Binder design against the KfrA N-terminal DNA-binding domain-containing protein from Xanthomonadaceae

The binder covers a largely helical surface of this KfrA-domain protein, where lysines and arginines surround a patch of serine, threonine and asparagine, and a nearby loop presents a histidine.

Target sequence: MSDPTEKKLSQALQRLIEGSPTHPKVRAKLEKRQAAGKPYGLVSFSNVALEAGVSRTLIGHVDCAYPKVRNAILKAKKASPAAETVRALRREIAELKNTQAQLITVCASLRTELDRAKARLVDLGGDPTVKRIGVNFRARPPKKPNA

Starting binder, a helical miniprotein of 75 residues: SSNEDIMRNALGLVKKEEKEIEKLFGKDTAPYDEVEAIREEAEKMLKNKDLSEKDVKAFLADFGDFLTELMKEMQ

This is the structural model for those sequences.
Amino acid sequence: MSDPTEKKLSQALQRLIEGSPTHPKVRAKLEKRQAAGKPYGLVSFSNVALEAGVSRTLIGHVDCAYPKVRNAILKAKKASPAAETVRALRREIAELKNTQAQLITVCASLRTELDRAKARLVDLGGDPTVKRIGVNFRARPPKKPNA
Amino acid sequence: SSNEDIMRNALGLVKKEEKEIEKLFGKDTAPYDEVEAIREEAEKMLKNKDLSEKDVKAFLADFGDFLTELMKEMQ
Repeated sequence: MSDPTEKKLSQALQRLIEGSPTHPKVRAKLEKRQAAGKPYGLVSFSNVALEAGVSRTLIGHVDCAYPKVRNAILKAKKASPAAETVRALRREIAELKNTQAQLITVCASLRTELDRAKARLVDLGGDPTVKRIGVNFRARPPKKPNA
Repeated sequence: SSNEDIMRNALGLVKKEEKEIEKLFGKDTAPYDEVEAIREEAEKMLKNKDLSEKDVKAFLADFGDFLTELMKEMQ
């Protein structure tokens, strides 16, 4: 390792892993998030680049100039306890979005059943009394969203 | 220059994504910190009179990979 930029990046990563950032902005982020009780770690492309005093484009993509450092950052992110908390939150967000999609599907199915009920009422001869009574009639219970 | 025009368009896209990420995750989150840093990098690059094609390509790759990874993690 003779490249001074790679050395700065590697040393910055090590300081973030140890929880000992030296850059004022990275230290401020650590302090703010600890005070707010937000459980995510310091190891990220942004923080390593900021701590090293270099552009994040050197490490932030698969064809970057320093792929060994990029891979070390990714490995350290996975091992972080804060990263495990973030992954748990992301899974929870994904589950909520899936629940929203299921609700949309149920609403679409209920709309289809309503349209079919309206068509049957029209086929029964268009009795105005039947049309007014339909508000009190429940055609059938909704099916389970996952079935 | 052509490089400057590409970067101005890219900055616009980053700002749009920063707003969406703030809405979904809030400030003081890892996704927001990352996109904020990407925006700051684009702003710094646009102040550089000698903006190279190599630097523009590296930026677009960085931003593109960030979006790809974020979308995968939202699955």

At the outset, the binder's second helix lies against target Ser44, Ser46, Ser55 and Arg56, and its third helix covers the target from Arg56 to Val62. All structures here are modelled, and every verdict on binding is a prediction drawn from those models rather than a measurement. Each round mutates the best design so far and is compared with it.

1. D62S replaces an aspartate in the binder's third helix that forms a salt bridge with target Arg56 and lies against Arg56, Thr57 and Gly60. The mutation is expected to reduce affinity and is not kept. The variant cannot be placed reliably on the target, so its contacts are unknown, but losing the negative charge beside the arginine is a plausible cost in this background.

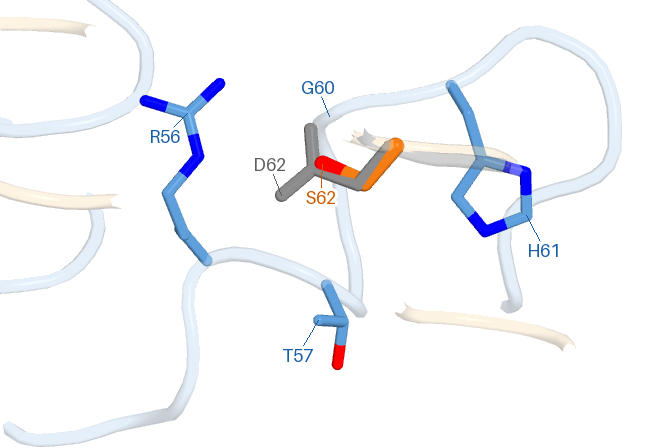
D62S overlaid on the earlier pose, with the old side chain in gray, the new one in orange, and target Arg56, Thr57, Gly60 and His61 in blue. Only one of the repeated predictions is pictured each time, with dashes for its possible hydrogen bonds; the text goes by what most predictions agree on, which may be fewer bonds.

2. D28L, A61P and M74S come together. Binder Asp28, in a loop, forms a salt bridge with target Lys32; in the third helix, binder Ala61 rests on target His61, and binder Met74 has no lasting contact. The combination is computed to be unfavorable and is dropped. No dependable binding position emerges. The lost salt bridge or a helix-breaking proline could be responsible, but their effects cannot be separated.

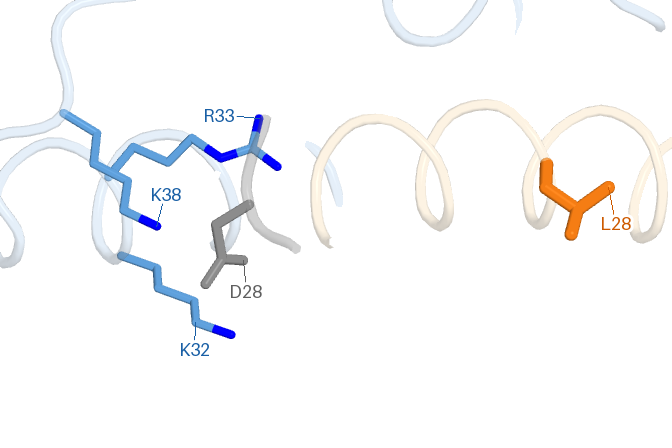
D28L overlaid on the earlier pose, near target Lys32, Arg33 and Lys38.

3. T29S, A30E and D62S alter binder Thr29, a loop residue that grazes target Arg33 and Tyr40; binder Ala30, which rests on target Tyr40 from the second helix; and binder Asp62, the partner of target Arg56. Together they are expected to enhance affinity, and all are carried forward. Glu30 now forms a salt bridge with target Lys77 and lies against target Tyr40 and Ser44, Ser62 meets target Thr57 and His61, and Ser29 stays peripheral. Binder Asp33 also gains a salt bridge to target Lys29, and binder Glu34 a hydrogen bond to the backbone of target Phe45. Since D62S alone is unfavorable, the gain presumably depends on its companions, perhaps through the new charge pair at Glu30.

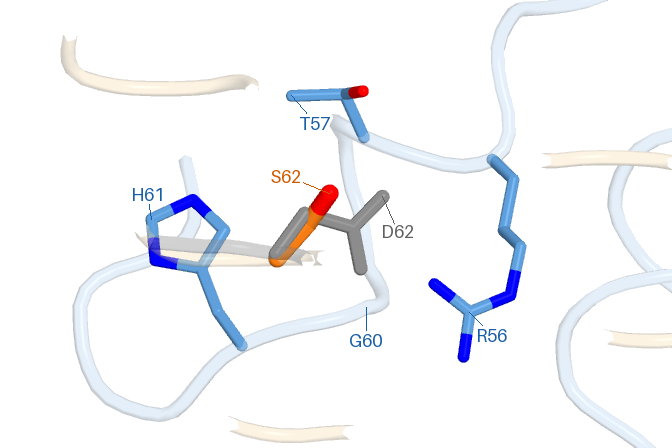
D62S with the old binder overlaid on the new pose, near target Arg56, Thr57, Gly60 and His61.

4. A37G removes a methyl group in the binder's second helix that only brushes target Ser46 and Arg56. The change is computed to be favorable and joins the best design so far. The binder shifts, and its Asp33 gains hydrogen bonds to target Asn47 and, through its own backbone, to target Ser46. Binder Glu30 and Glu34 give up some contact with target Ser44 and, for Glu34, Ser46. Glycine usually costs helix stability, but here it may let the helix settle into a better position.

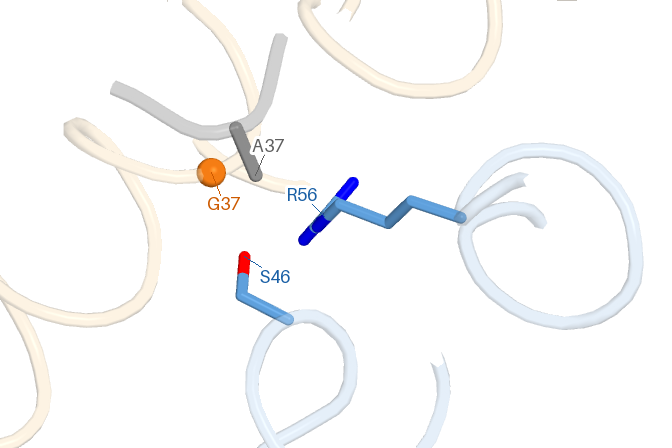
A37G beside target Ser46 and Arg56.

5. D33E lengthens binder Asp33, in the second helix, which forms salt bridges with target Lys29 and Arg33 and hydrogen bonds with target Ser46 and Asn47. Affinity is expected to fall sharply, so aspartate stays. The model finds no trustworthy arrangement for the complex. Because the charge is unchanged, the likely problem is reach: an extra methylene may carry the carboxylate past its partners.

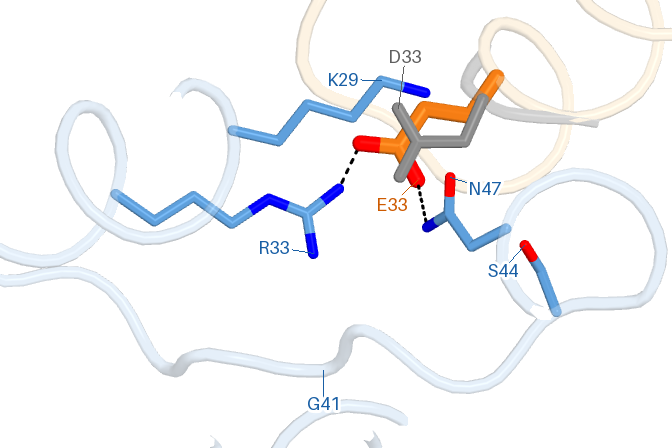
D33E among target Lys29, Arg33, Ser44 and Asn47.

6. S62Y puts an aromatic ring in place of binder Ser62, which by now hydrogen-bonds to target Arg56 and the Gly60 backbone and touches target His61. It is computed to be unfavorable, and serine remains. The tyrosine lies against target Arg56, Thr57 and Gly60, and the binder moves. Target Arg56 pairs with binder Glu40 and Glu41 instead of Glu34, which also loses hydrogen bonds to target Ser46. The bulky ring seems to pull Glu34 out of place, a loss the new salt bridges do not repay.

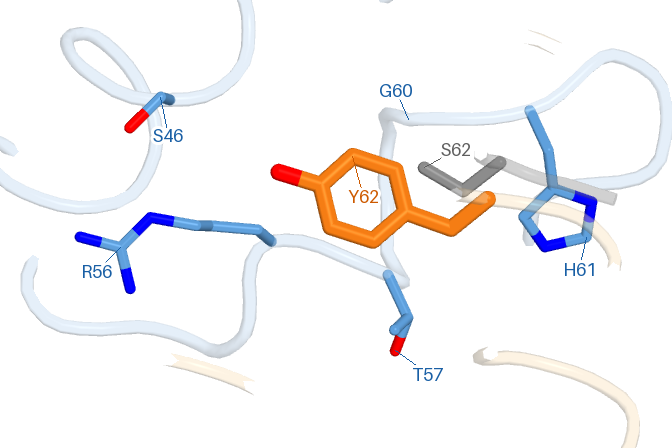
S62Y near target Ser46, Arg56, Thr57, Gly60 and His61.

7. E34S shortens and neutralizes binder Glu34. From the second helix, this residue lies against target Ser44 and Phe45, hydrogen-bonds to target Ser46 and the backbone of Phe45 and Ser46, and forms salt bridges with target Arg56 and Lys77. The mutation is expected to reduce affinity greatly and is discarded. The variant has no well-defined placement. Serine probably cannot reach the target backbone, and it offers no charge to the basic residues.

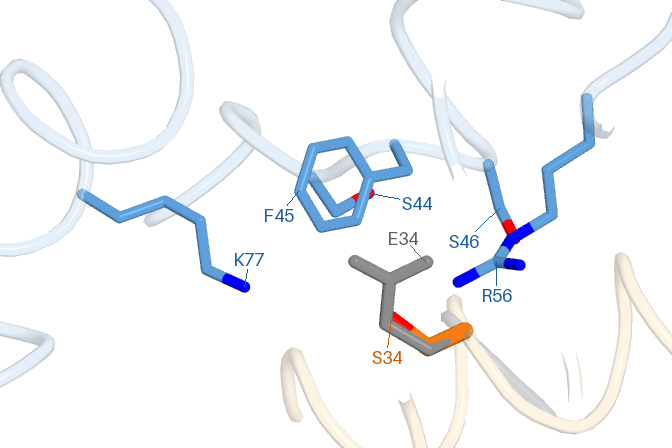
E34S overlaid on the earlier pose, near target Ser44, Phe45, Ser46, Arg56 and Lys77.

8. L24Y, D33V and L70M span the binder's helices. Leu24 rests on target Ile93, Asp33 engages target Lys29, Arg33, Ser46 and Asn47, and Leu70 skims target Arg90. The set is computed to be strongly unfavorable and is not retained. No reliable contacts can be read. Valine cannot make the aspartate's salt bridges, which makes it a natural suspect after round 5, although the other mutations may contribute.

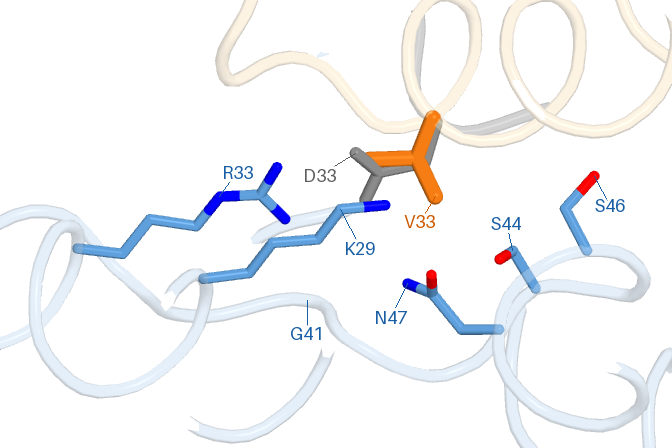
D33V overlaid on the earlier pose, near target Lys29, Arg33, Ser46 and Asn47.

9. E73D shortens a glutamate near the end of the binder's third helix that pairs with target Arg90. Predicted affinity is essentially unchanged, and the best design so far keeps Glu73. The aspartate has no steady partner, while a shift brings binder Leu13, Glu53 and Leu60 against target Leu110, Leu121 and Leu114, respectively. Either the salt bridge matters little or the new packing offsets its loss.

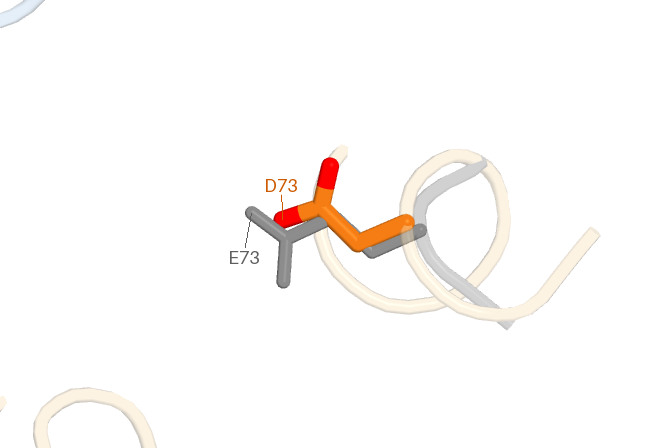
E73D with the old binder overlaid on the new pose and no target residue close enough to draw.

10. E30D, E34D and D65E change the lengths of binder acids while preserving their charge. Glu30 pairs with target Lys77 and Arg90; Glu34 engages target Ser44 to Ser46, Arg56 and Lys77; and Asp65, in the third helix, touches target His61 and hydrogen-bonds to the backbone of target Val62. A large reduction in affinity is expected, and none is kept. The binding geometry becomes uncertain. No single mutation can be blamed, but the result suggests that charge alone is insufficient on this surface.

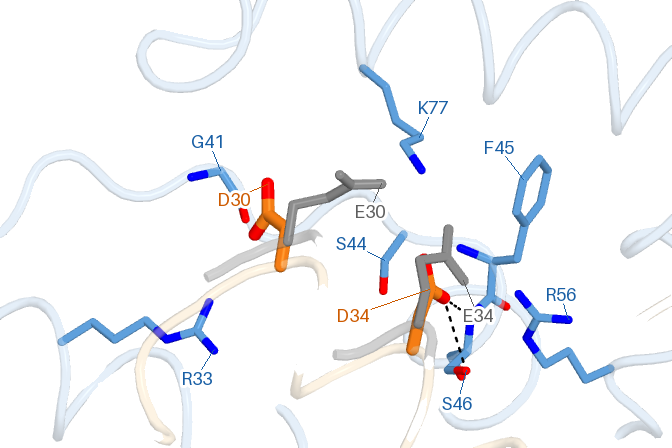
E34D and E30D near target Ser44, Phe45, Ser46, Arg56 and Lys77.

11. A61E introduces a long acidic side chain where binder Ala61 rests on target His61. This is computed to be unfavorable, so alanine is retained. The glutamate still lies against the histidine but forms no salt bridge. The binder moves, bringing its Ile6 to target Leu121 and its Leu13 and Glu17 to target Leu110. A small side chain may fit more easily here, though the contacts do not clearly explain the loss.

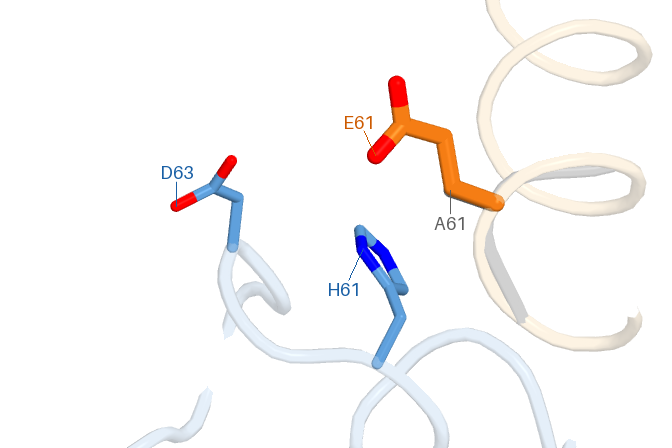
A61E with the old binder overlaid on the new pose, near target His61 and Asp63.

12. E34F substitutes a hydrophobic ring for the binder carboxylate that links target Phe45, Ser46, Arg56 and Lys77. It is expected to reduce affinity severely and is set aside. No convincing docked structure results. As with serine, the salt bridges are impossible, and extra bulk apparently cannot stand in for them at this polar site.

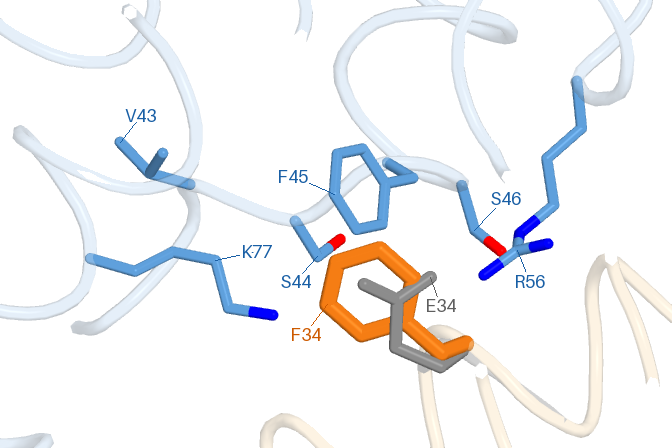
E34F overlaid on the earlier pose, near target Ser44, Phe45, Ser46, Arg56 and Lys77.

13. F25E, E41M and Q75M are made together. Binder Phe25, in the first helix, lies against target Arg90; binder Glu41, in the second, touches and hydrogen-bonds to target Ser55; and the binder's terminal Gln75 has no regular partner. The computed effect is highly unfavorable, and the variant is dropped. Its position on the target is unresolved. Lost aromatic packing or the lost hydrogen bond could matter, but this round isolates neither.

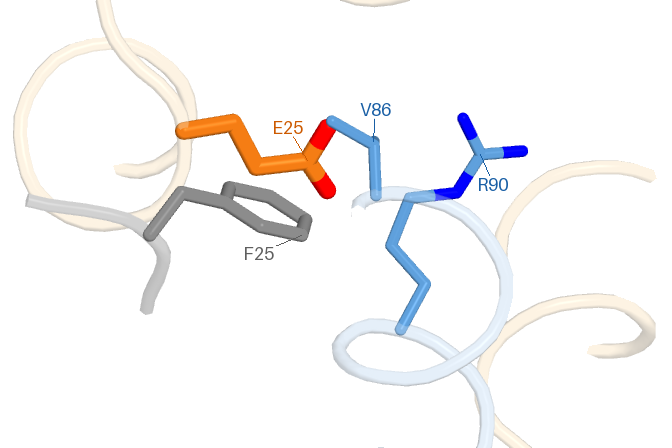
F25E near target Val86 and Arg90.

14. I38T places a smaller, more polar residue in the second helix, where binder Ile38 presses against target Arg56. Affinity is expected to drop steeply, and isoleucine stays. The binder shifts, and the threonine makes only glancing contact with target Ser46 and Arg56. Arginine has a hydrocarbon stem as well as a charged tip, so isoleucine may both cover that stem and steady the tip beside binder Glu34.

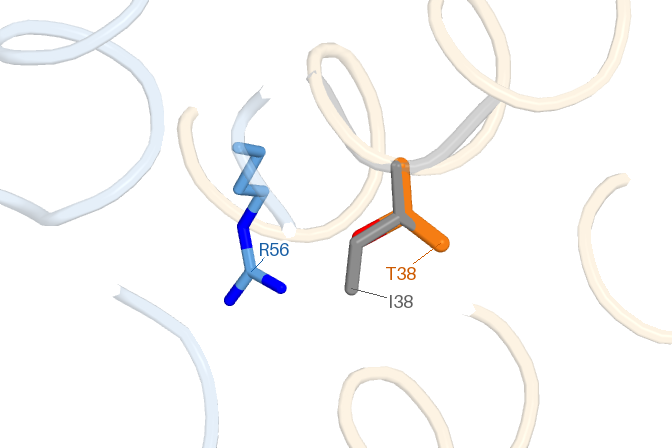
I38T with the old binder overlaid on the new pose, beside target Arg56.

15. E41Q removes the charge from binder Glu41, the hydrogen-bond partner of target Ser55, while preserving its size. The substitution is computed to be unfavorable and is not adopted. Glutamine keeps the hydrogen bond but no longer sits snugly against the serine, and the binder moves. A negative charge may be preferred this close to target Arg56.

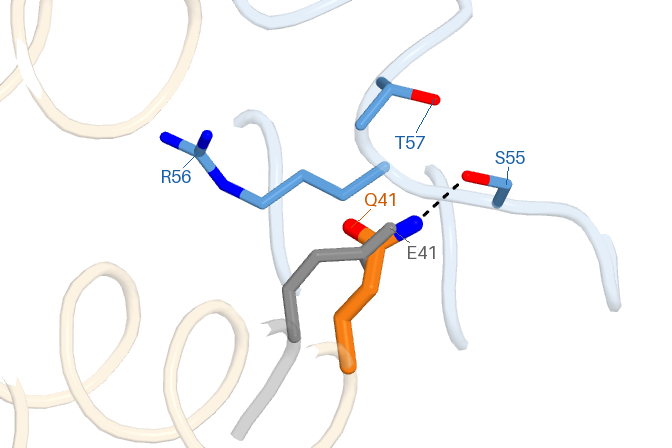
E41Q near target Ser55, Arg56 and Thr57.

16. D65T replaces binder Asp65, which touches target His61 and hydrogen-bonds to the backbone of target Val62. The mutation is expected to enhance affinity and is carried forward. Threonine stays against the histidine without that hydrogen bond. Elsewhere, binder Glu41 gains a hydrogen bond to the backbone of target Arg56, and binder Ser62 leaves target His61. A neutral, partly hydrophobic side chain may be cheaper to bury here, or the benefit may come from the adjustment at Glu41.

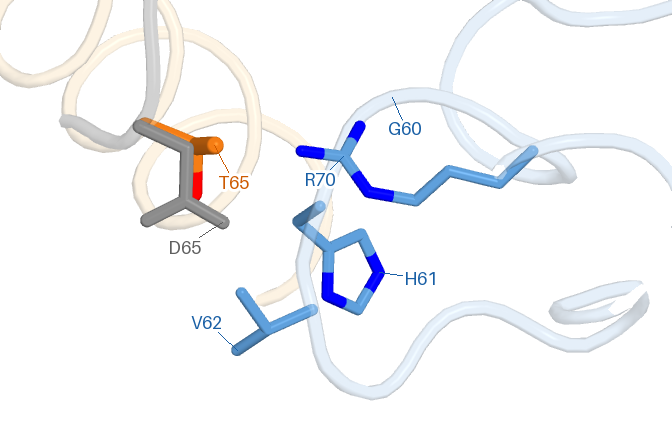
D65T near target Gly60, His61, Val62 and Arg70.

17. E34P puts proline in place of binder Glu34, with its hydrogen bonds to target Phae45 and Ser46 and salt bridges to target Arg56 and Lys77. The result is computed to be very unfavorable, and glutamate remains. The model cannot settle on a bound position. Proline may distort the second helix, but serine and phenylalanine also fare badly here, so the missing carboxylate is the simplest shared explanation.

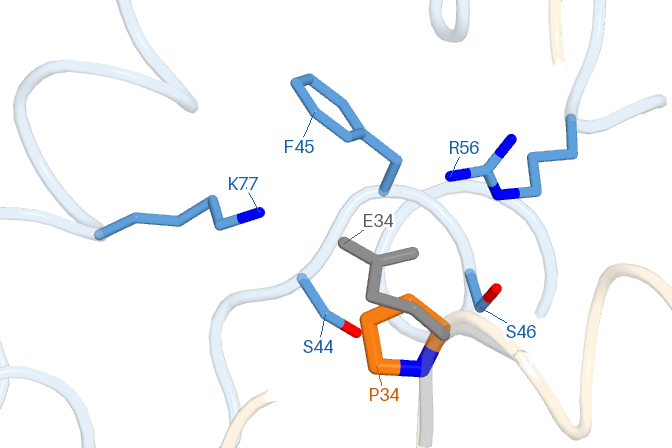
E34P overlaid on the earlier pose, near target Ser44, Phe45, Ser46, Arg56 and Lys77.

18. K44E reverses the charge of binder Lys44, a second-helix residue with no persistent target contact. An enhancement of affinity is expected, and the mutation enters the best design so far. The glutamate has no steady partner either, so direct contacts do not explain the gain. A more negative binder may simply be better attracted to this basic surface.

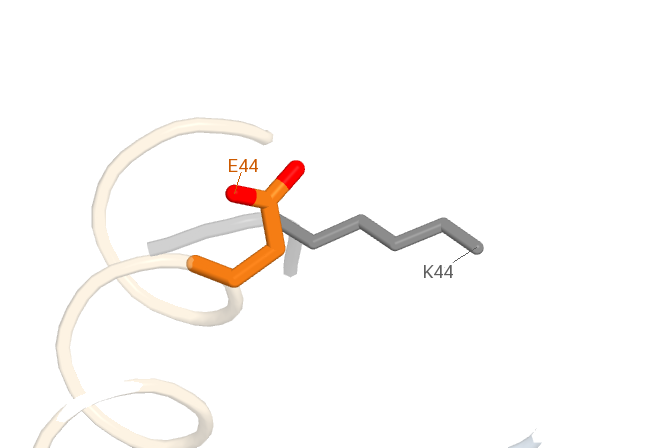
K44E, with no target residue close enough to draw.

19. E30D shortens binder Glu30, which forms a salt bridge with target Lys77. The change is computed to be unfavorable and is not kept. Aspartate preserves that bridge, and binder Asp28 gains one with target Lys38, but packing is lost between binder Asp28 and target Lys32 and between binder Asp33 and target Asn47. Reaching the same lysine with a shorter side chain may disturb these neighbors.

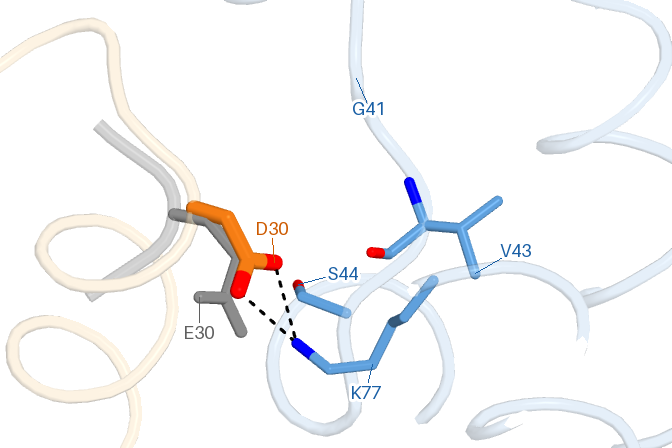
E30D near target Gly41, Val43, Ser44 and Lys77.

The overall best design is the one from round 18, carrying T29S, A30E, A37G, K44E, D62S and D65T. It is predicted to bind far better than the starting design, and its interface is modelled with confidence.

Final binder: SSNEDIMRNALGLVKKEEKEIEKLFGKDSEPYDEVEGIREEAEEMLKNKDLSEKDVKAFLASFGTFLTELMKEMQ

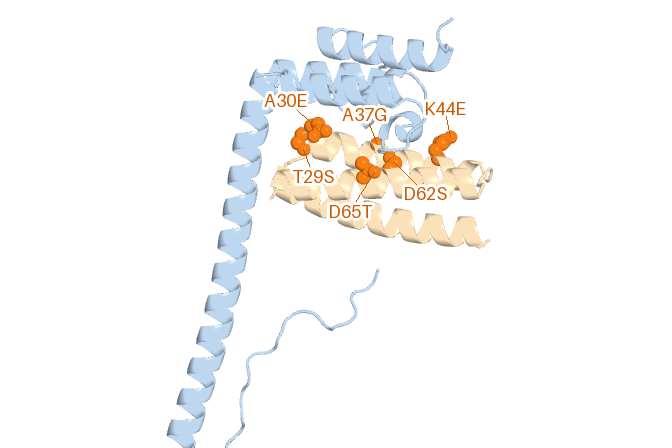
The final complex, with the target in pale blue, the binder in pale orange, and side chains that differ from the start as orange spheres.

The predictions favor an acidic second helix whose side chains have the lengths to meet the target's basic and polar groups. Binder position 34 calls for glutamate, reaching target Arg56, Lys77 and the backbone of Phe45 and Ser46. Position 33 calls for the shorter aspartate, facing target Lys29, Arg33 and Asn47, and position 38 for a hydrophobic side chain such as isoleucine against target Arg56. Glutamate is preferred at binder positions 30 and 41, beside target Lys77 and Ser55, and glycine over alanine at 37.

Around this core, the final model pairs binder Asp28 with target Lys32, binder Glu36 and Glu40 with target Lys25, and binder Glu69 with target Arg70; an acid at binder position 44 is favored even without contact. Where the third helix meets target Arg56 and His61, the predictions prefer small, neutral residues: Ala61, Thr65 and Ser62, the last only in company with the changes at 29 and 30. They argue against bulky side chains at binder positions 61 and 62, a small polar residue at 38, and neutralizing or resizing the central acids, even by a swap as mild as aspartate to glutamate.